Replacements in a nanobody directed at cytochrome c oxidase subunit 6B1

The target is cytochrome c oxidase subunit 6B1: MAEDIKTKIKNYKTAPFDSRFPNQNQTRNCWQNYLDFHRCEKAMTAKGGDVSVCEWYRRVYKSLCPISWVSTWDDRRAEGTFPGKI

The starting nanobody, numbered sequentially like the target, is: QVQLQESGGGLVQAGGSLRLSCAASRSLDNFLNVNWYRQPPGMQRELVATITSRGGTNYADSVKGRFTISRDRARNTVYLQMNSLKPEDTGVYYCNAEGIDLRSGEFLDYWGQGTQVTVSS

Here is the predicted structure of the unmutated complex.
Amino acid sequence: MAEDIKTKIKNYKTAPFDSRFPNQNQTRNCWQNYLDFHRCEKAMTAKGGDVSVCEWYRRVYKSLCPISWVSTWDDRRAEGTFPGKI
Amino acid sequence: QVQLQESGGGLVQAGGSLRLSCAASRSLDNFLNVNWYRQPPGMQRELVATITSRGGTNYADSVKGRFTISRDRARNTVYLQMNSLKPEDTGVYYCNAEGIDLRSGEFLDYWGQGTQVTVSS
Repeated sequence: MAEDIKTKIKNYKTAPFDSRFPNQNQTRNCWQNYLDFHRCEKAMTAKGGDVSVCEWYRRVYKSLCPISWVSTWDDRRAEGTFPGKI
Repeated sequence: QVQLQESGGGLVQAGGSLRLSCAASRSLDNFLNVNWYRQPPGMQRELVATITSRGGTNYADSVKGRFTISRDRARNTVYLQMNSLKPEDTGVYYCNAEGIDLRSGEFLDYWGQGTQVTVSS
């Protein structure tokens, strides 16, 4: 049985924070929030739901991710070559 | 694969300066941060300085105003300019790059071999 999007989000975990290396989670947090936004948007659009519930993920990845990464990933999603499962 | 090679370490007297280099074998465009760490004798490794892909910089309190991190994108190299060196700055300095391969989605975390910095009184 496939997990729904809310369960996937709840069960996803980033690497534990290590105060000796405070930068380690920034890349993972950028990636995960980009994925979660697009997964959420797809799921809500598919069922005619309110996509505004996905806005938190958008705000987080917009603040964390380099602009060039977002642009590259947006292009790859449009081309069908994005490496993440959405 | 990216290889990181540090250079520029050595023996220097207190008050002196050194410039460390971290040369990458490929473009650093896939990296969110490039970092300098140091490991003082008998102590744990500690973060010294960070430069982000957008050019933002951050420093440990113990080195603010004395150390400067910078990037030369054309040479795929990150520098650490270390001025007003103190004996407490002695240690092995490591370059570290963290990011993600934008094509494959693989997380990247690369470390150099380290370069020794020794500051004599």

All structures and binding effects described here are computed, and none has been measured.

Following G99L, the target is predicted to be bound far less well than by the starting design. G99, in the binder's CDR3, only grazes T27 and W69 of the target, and the mutant has no reliable modelled placement. There may be no room for a large side chain here, or the loop may need the backbone freedom of glycine.

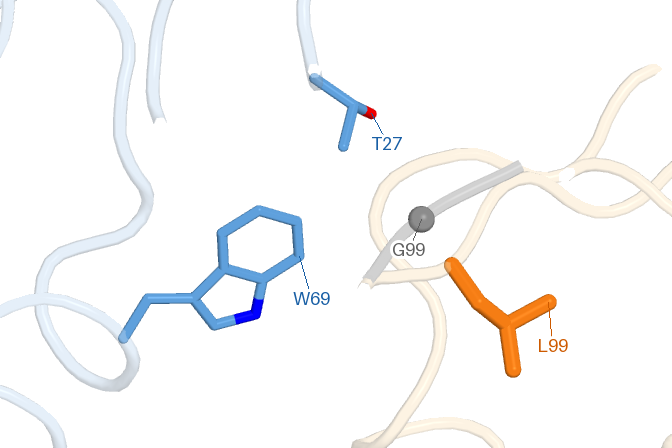
G99L overlaid on the earlier pose, with the old residue in gray, the new in orange and target T27 and W69 in blue. These views use one predicted model apiece and draw its polar contacts as dashes; the discussion ignores those that don't recur across predictions.

Predicted affinity decreases with L32T. The CDR1 leucine rests against target Q26, T27, P66 and W69, whereas the threonine mutant cannot be placed with confidence. A shorter side chain probably fails to span this patch.

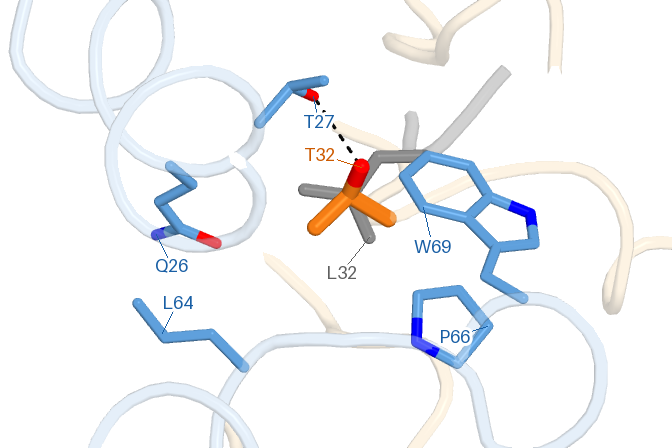
L32T with target Q26, T27, L64, P66 and W69.

With G105L, the modelled association seems to deteriorate. This CDR3 glycine makes only glancing contact with target W31 and P83. Leucine might in principle fill the space beside them, but the binding geometry becomes uncertain, perhaps because the loop depends on glycine to turn.

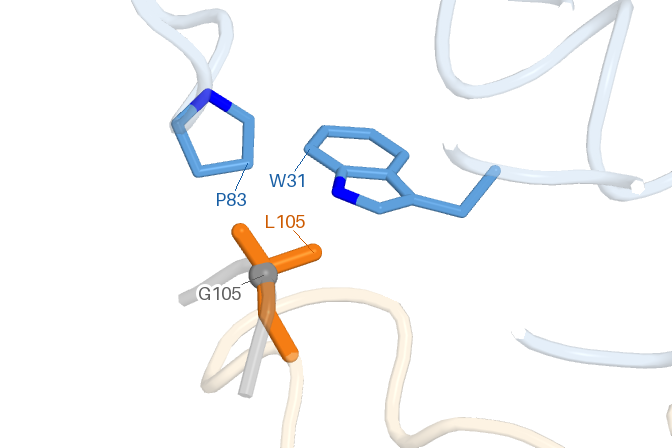
G105L with target W31 and P83.

Assuming the binder acquires R103D, the complex is expected to be about as stable as before. R103 of CDR3 lies against target R76, a like charge, and aspartate turns this into a salt bridge. Binder N30 also gains a backbone hydrogen bond with target W69, while binder E98 loses contact with target Q24. These changes may offset one another, or an exposed charge pair may be worth little in water. The replacement is not kept.

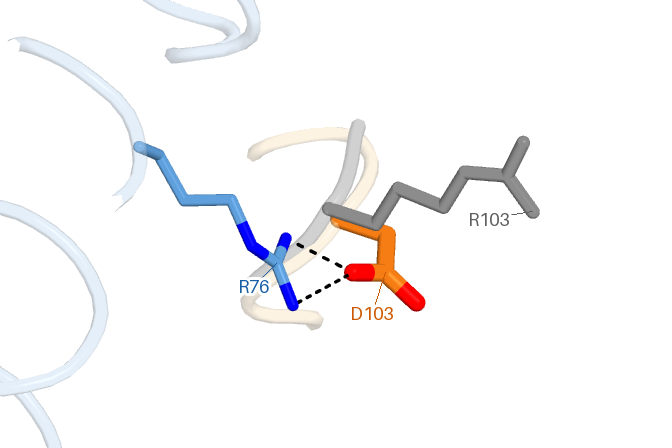
R103D with target R76.

Following R103N, the target is predicted to be bound about as well as by the starting design, which is retained. The neutral amide removes the repulsion and forms a hydrogen bond with target R76. Since positive, negative and neutral side chains fare alike, this pairing appears to contribute little.

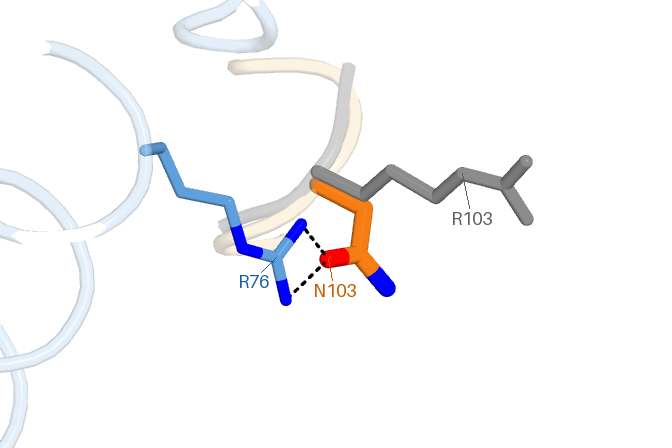
R103N with target R76.

Computed affinity falls sharply with F107G. The CDR3 phenylalanine covers target T27, R28 and W31, and without it no dependable binding arrangement emerges. Glycine removes the whole ring, probably leaving a hole in the interface and a looser loop.

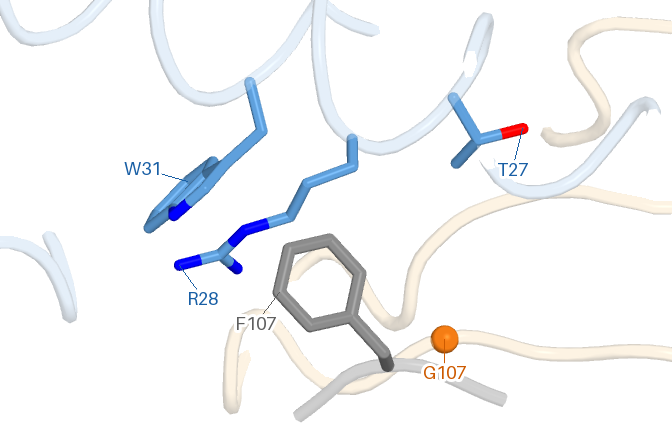
F107G with target T27, R28 and W31.

With G99R, the modelled association seems to deteriorate severely. The light contact of glycine with target T27 and W69 again gives way to an unresolved placement. That a charged side chain fares as poorly as a hydrophobic one suggests a problem of bulk or backbone shape.

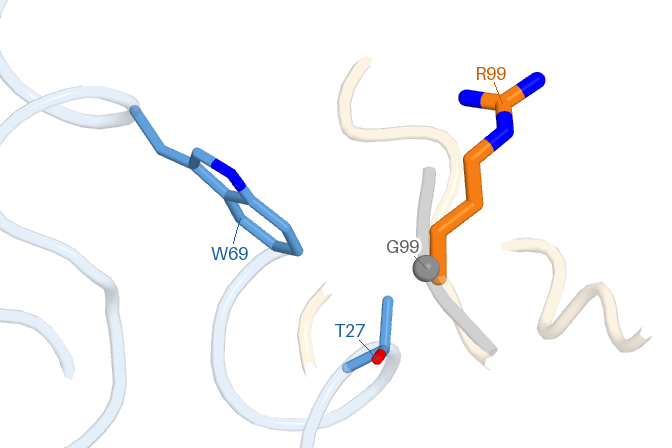
G99R overlaid on the earlier pose, with target T27 and W69.

Should the binder acquire L102F, the complex is expected to be much less stable. L102 of CDR3 nestles against target W69, T72 and W73, and its backbone forms a hydrogen bond with W73. The mutant has no well-defined position on the target. Although phenylalanine is also hydrophobic, its rigid ring may not fit between the tryptophans.

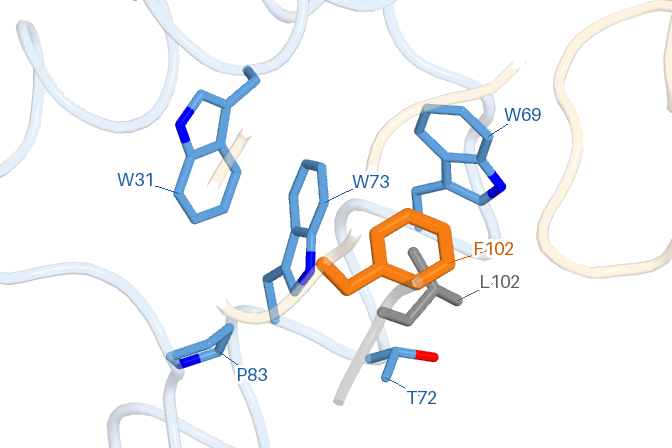
L102F overlaid on the earlier pose, with target W31, W69, T72, W73 and P83.

Following F107Y, the target is predicted to be bound far more weakly. Tyrosine adds only a hydroxyl to the ring that lies on target T27, R28 and W31, yet the model no longer settles on a binding mode. The site may lack space or a partner for this polar group, so aromatic character alone seems insufficient.

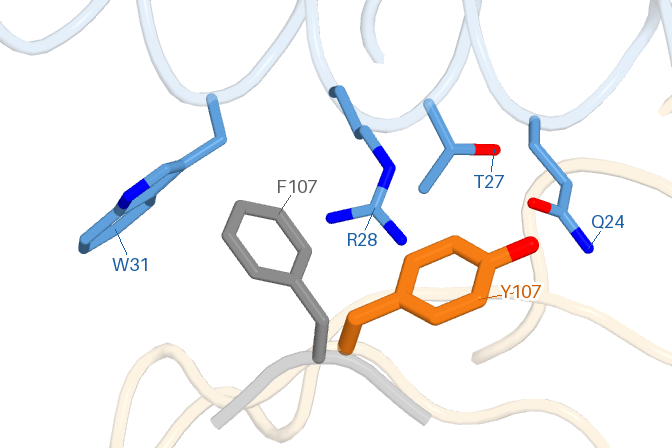
F107Y with target Q24, T27, R28 and W31.

Predicted affinity decreases with L32V. Valine keeps the hydrophobic character of the leucine that meets target Q26, T27, P66 and W69, but its placement is as uncertain as that of threonine. Both are short and branch close to the backbone, which points to reach or shape more than polarity.

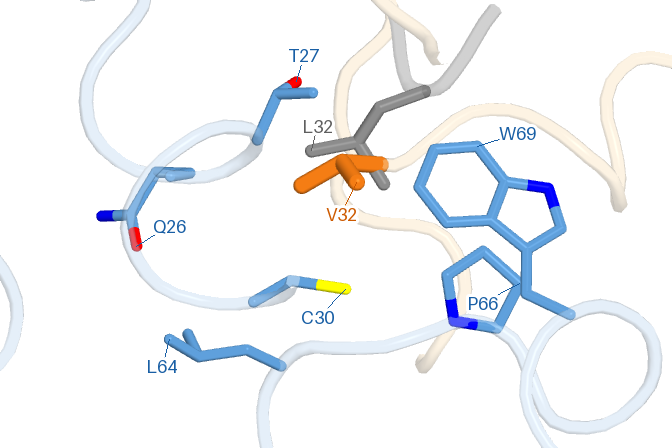
L32V with target Q26, T27, C30, L64, P66 and W69.

With L102G, the modelled association seems to deteriorate greatly. The side chain that meets target W69, T72 and W73 is gone, and no trustworthy arrangement remains. Together with the phenylalanine mutant, this suggests a hydrophobic site that needs filling with a side chain of closely matched size.

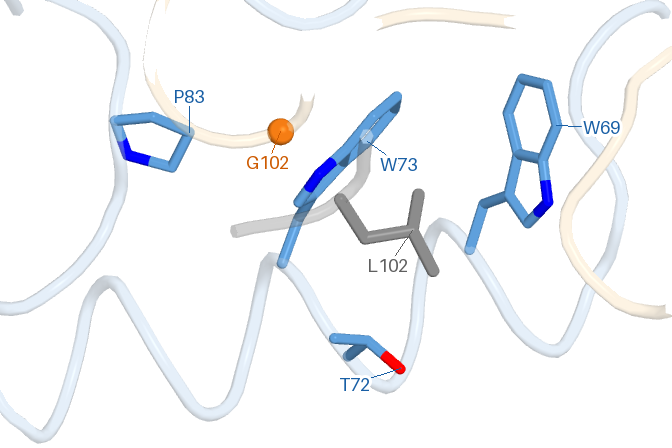
L102G overlaid on the earlier pose, with target W69, T72, W73 and P83.

Assuming the binder acquires L32R, the complex is expected to be more stable. Arginine keeps the contacts of leucine with target Q26, T27, P66 and W69 and adds a hydrogen bond to the backbone of target L64. Binder N30 also gains a backbone hydrogen bond with W69. The long aliphatic stem probably does the work of leucine while the charged tip reaches a polar partner. This mutant becomes the best design so far.

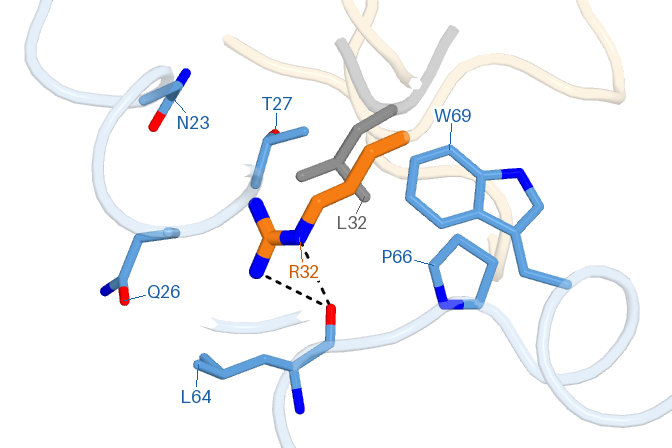
L32R with target N23, Q26, T27, L64, P66 and W69.

Following I100M, the target is predicted to be bound less well than by the best design so far. I100 of CDR3 sits among target T27, W31, W69 and W73. Methionine keeps the three tryptophans but loses T27, and the backbone hydrogen bond from binder L102 to W73 disappears. The flexible, unbranched chain may fill this hollow less snugly.

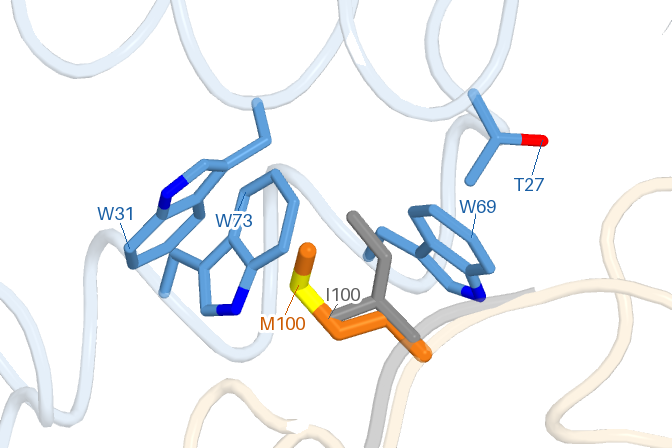
I100M with target T27, W31, W69 and W73.

Computed affinity drops steeply with I100V. Valine is only one carbon smaller than the isoleucine touching target T27, W31, W69 and W73, yet the mutant cannot be positioned reliably. The site appears to need both the length and the branching of isoleucine.

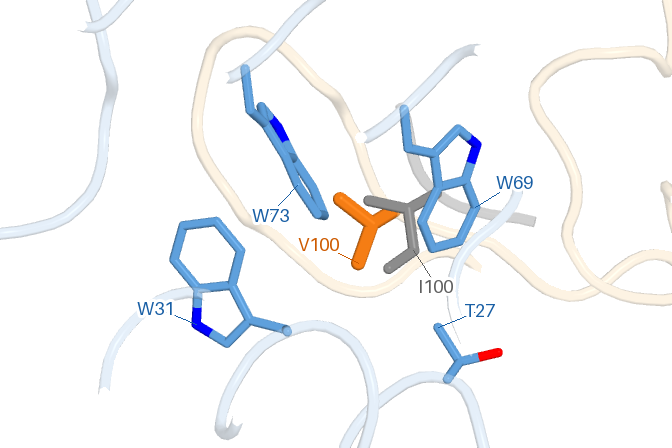
I100V with target T27, W31, W69 and W73.

With N35Y, the modelled association seems to deteriorate. N35 of CDR1 forms a hydrogen bond with target N23, whereas tyrosine touches target K47 in a different binding orientation. The ring is probably too large for the original polar contact, and the alternative arrangement does not compensate.

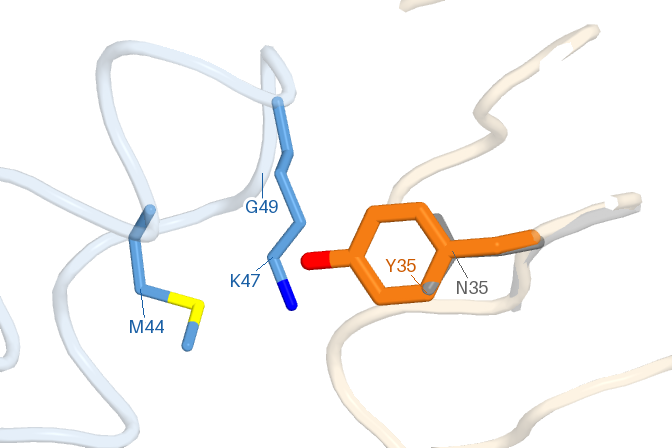
N35Y with the old binder overlaid on the new pose, showing target M44, K47 and G49.

If the binder acquires N58T, the complex is expected to be much more stable, and this mutant becomes the best design so far, carrying L32R with it. Neither asparagine nor threonine at this CDR2 position makes steady contact with the target. Elsewhere, binder Y37 and N96 gain hydrogen bonds to target Q24, while binder S53 loses contact with target P66. The nanobody may seat itself slightly differently, but the local contacts do not explain the effect.

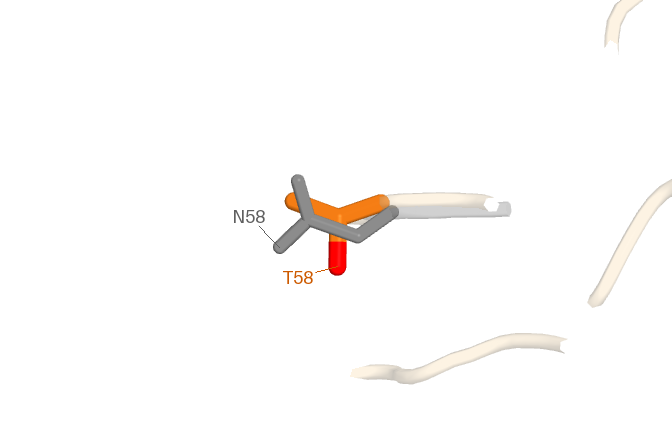
N58T, with no target residue close enough to be drawn.

Following N33T, the target is predicted to be bound better than by the best design so far, and the replacement is kept. In that design, N33 of CDR1 only brushes target N23 and T27, whereas threonine sits firmly against N23. Binder R32 exchanges its hydrogen bond to the backbone of target L64 for one to the backbone of N23, and binder L102 loses its backbone hydrogen bond with target W73. A closer fit around N23 plausibly outweighs these losses.

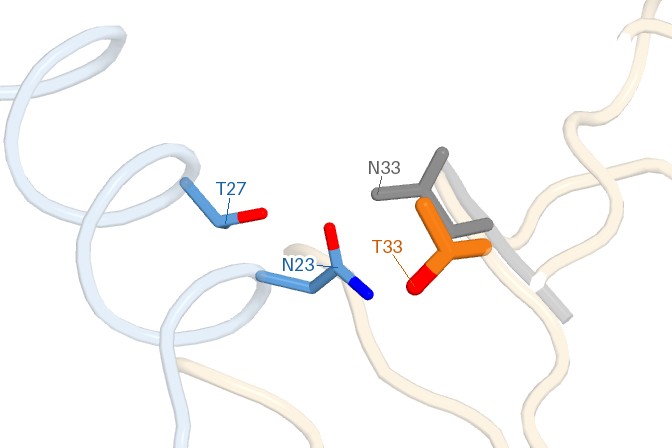
N33T with target N23 and T27.

The best design overall, predicted to bind far better than the start, carries L32R/N33T/N58T: QVQLQESGGGLVQAGGSLRLSCAASRSLDNFRTVNWYRQPPGMQRELVATITSRGGTTYADSVKGRFTISRDRARNTVYLQMNSLKPEDTGVYYCNAEGIDLRSGEFLDYWGQGTQVTVSS

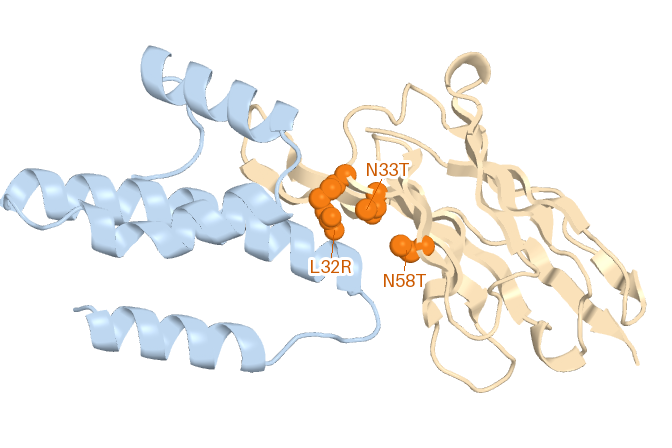
The final complex, with the target in pale blue, the binder in pale orange and the replaced side chains as orange spheres.

The predictions favor a binder that fits closely against the helical surface around target T27, W31, W69 and W73. CDR3 carries this contact through I100, L102 and F107, and each is best left as it is, since even similar side chains weaken predicted binding. Glycine is preferred at binder positions 99 and 105. Position 32 calls for a long side chain that lies across target Q26, T27, P66 and W69, with arginine, which also donates hydrogen bonds, favored over leucine.

Around target N23 and Q24, the models favor polar partners: binder T33, N35 and T50 for the former, and Y37, N96 and D109 for the latter. Framework Y37, W111 and L47 also cover target F21 and P22, although these contacts are untested by replacement. Threonine is favored at binder position 58 despite lying away from the target, whereas matching the charge of target R76 brings no clear predicted gain. The changes to avoid are short branched side chains at 32, a bulky ring at 35, large side chains at the two glycines, and altered size or shape in the three hydrophobic CDR3 residues.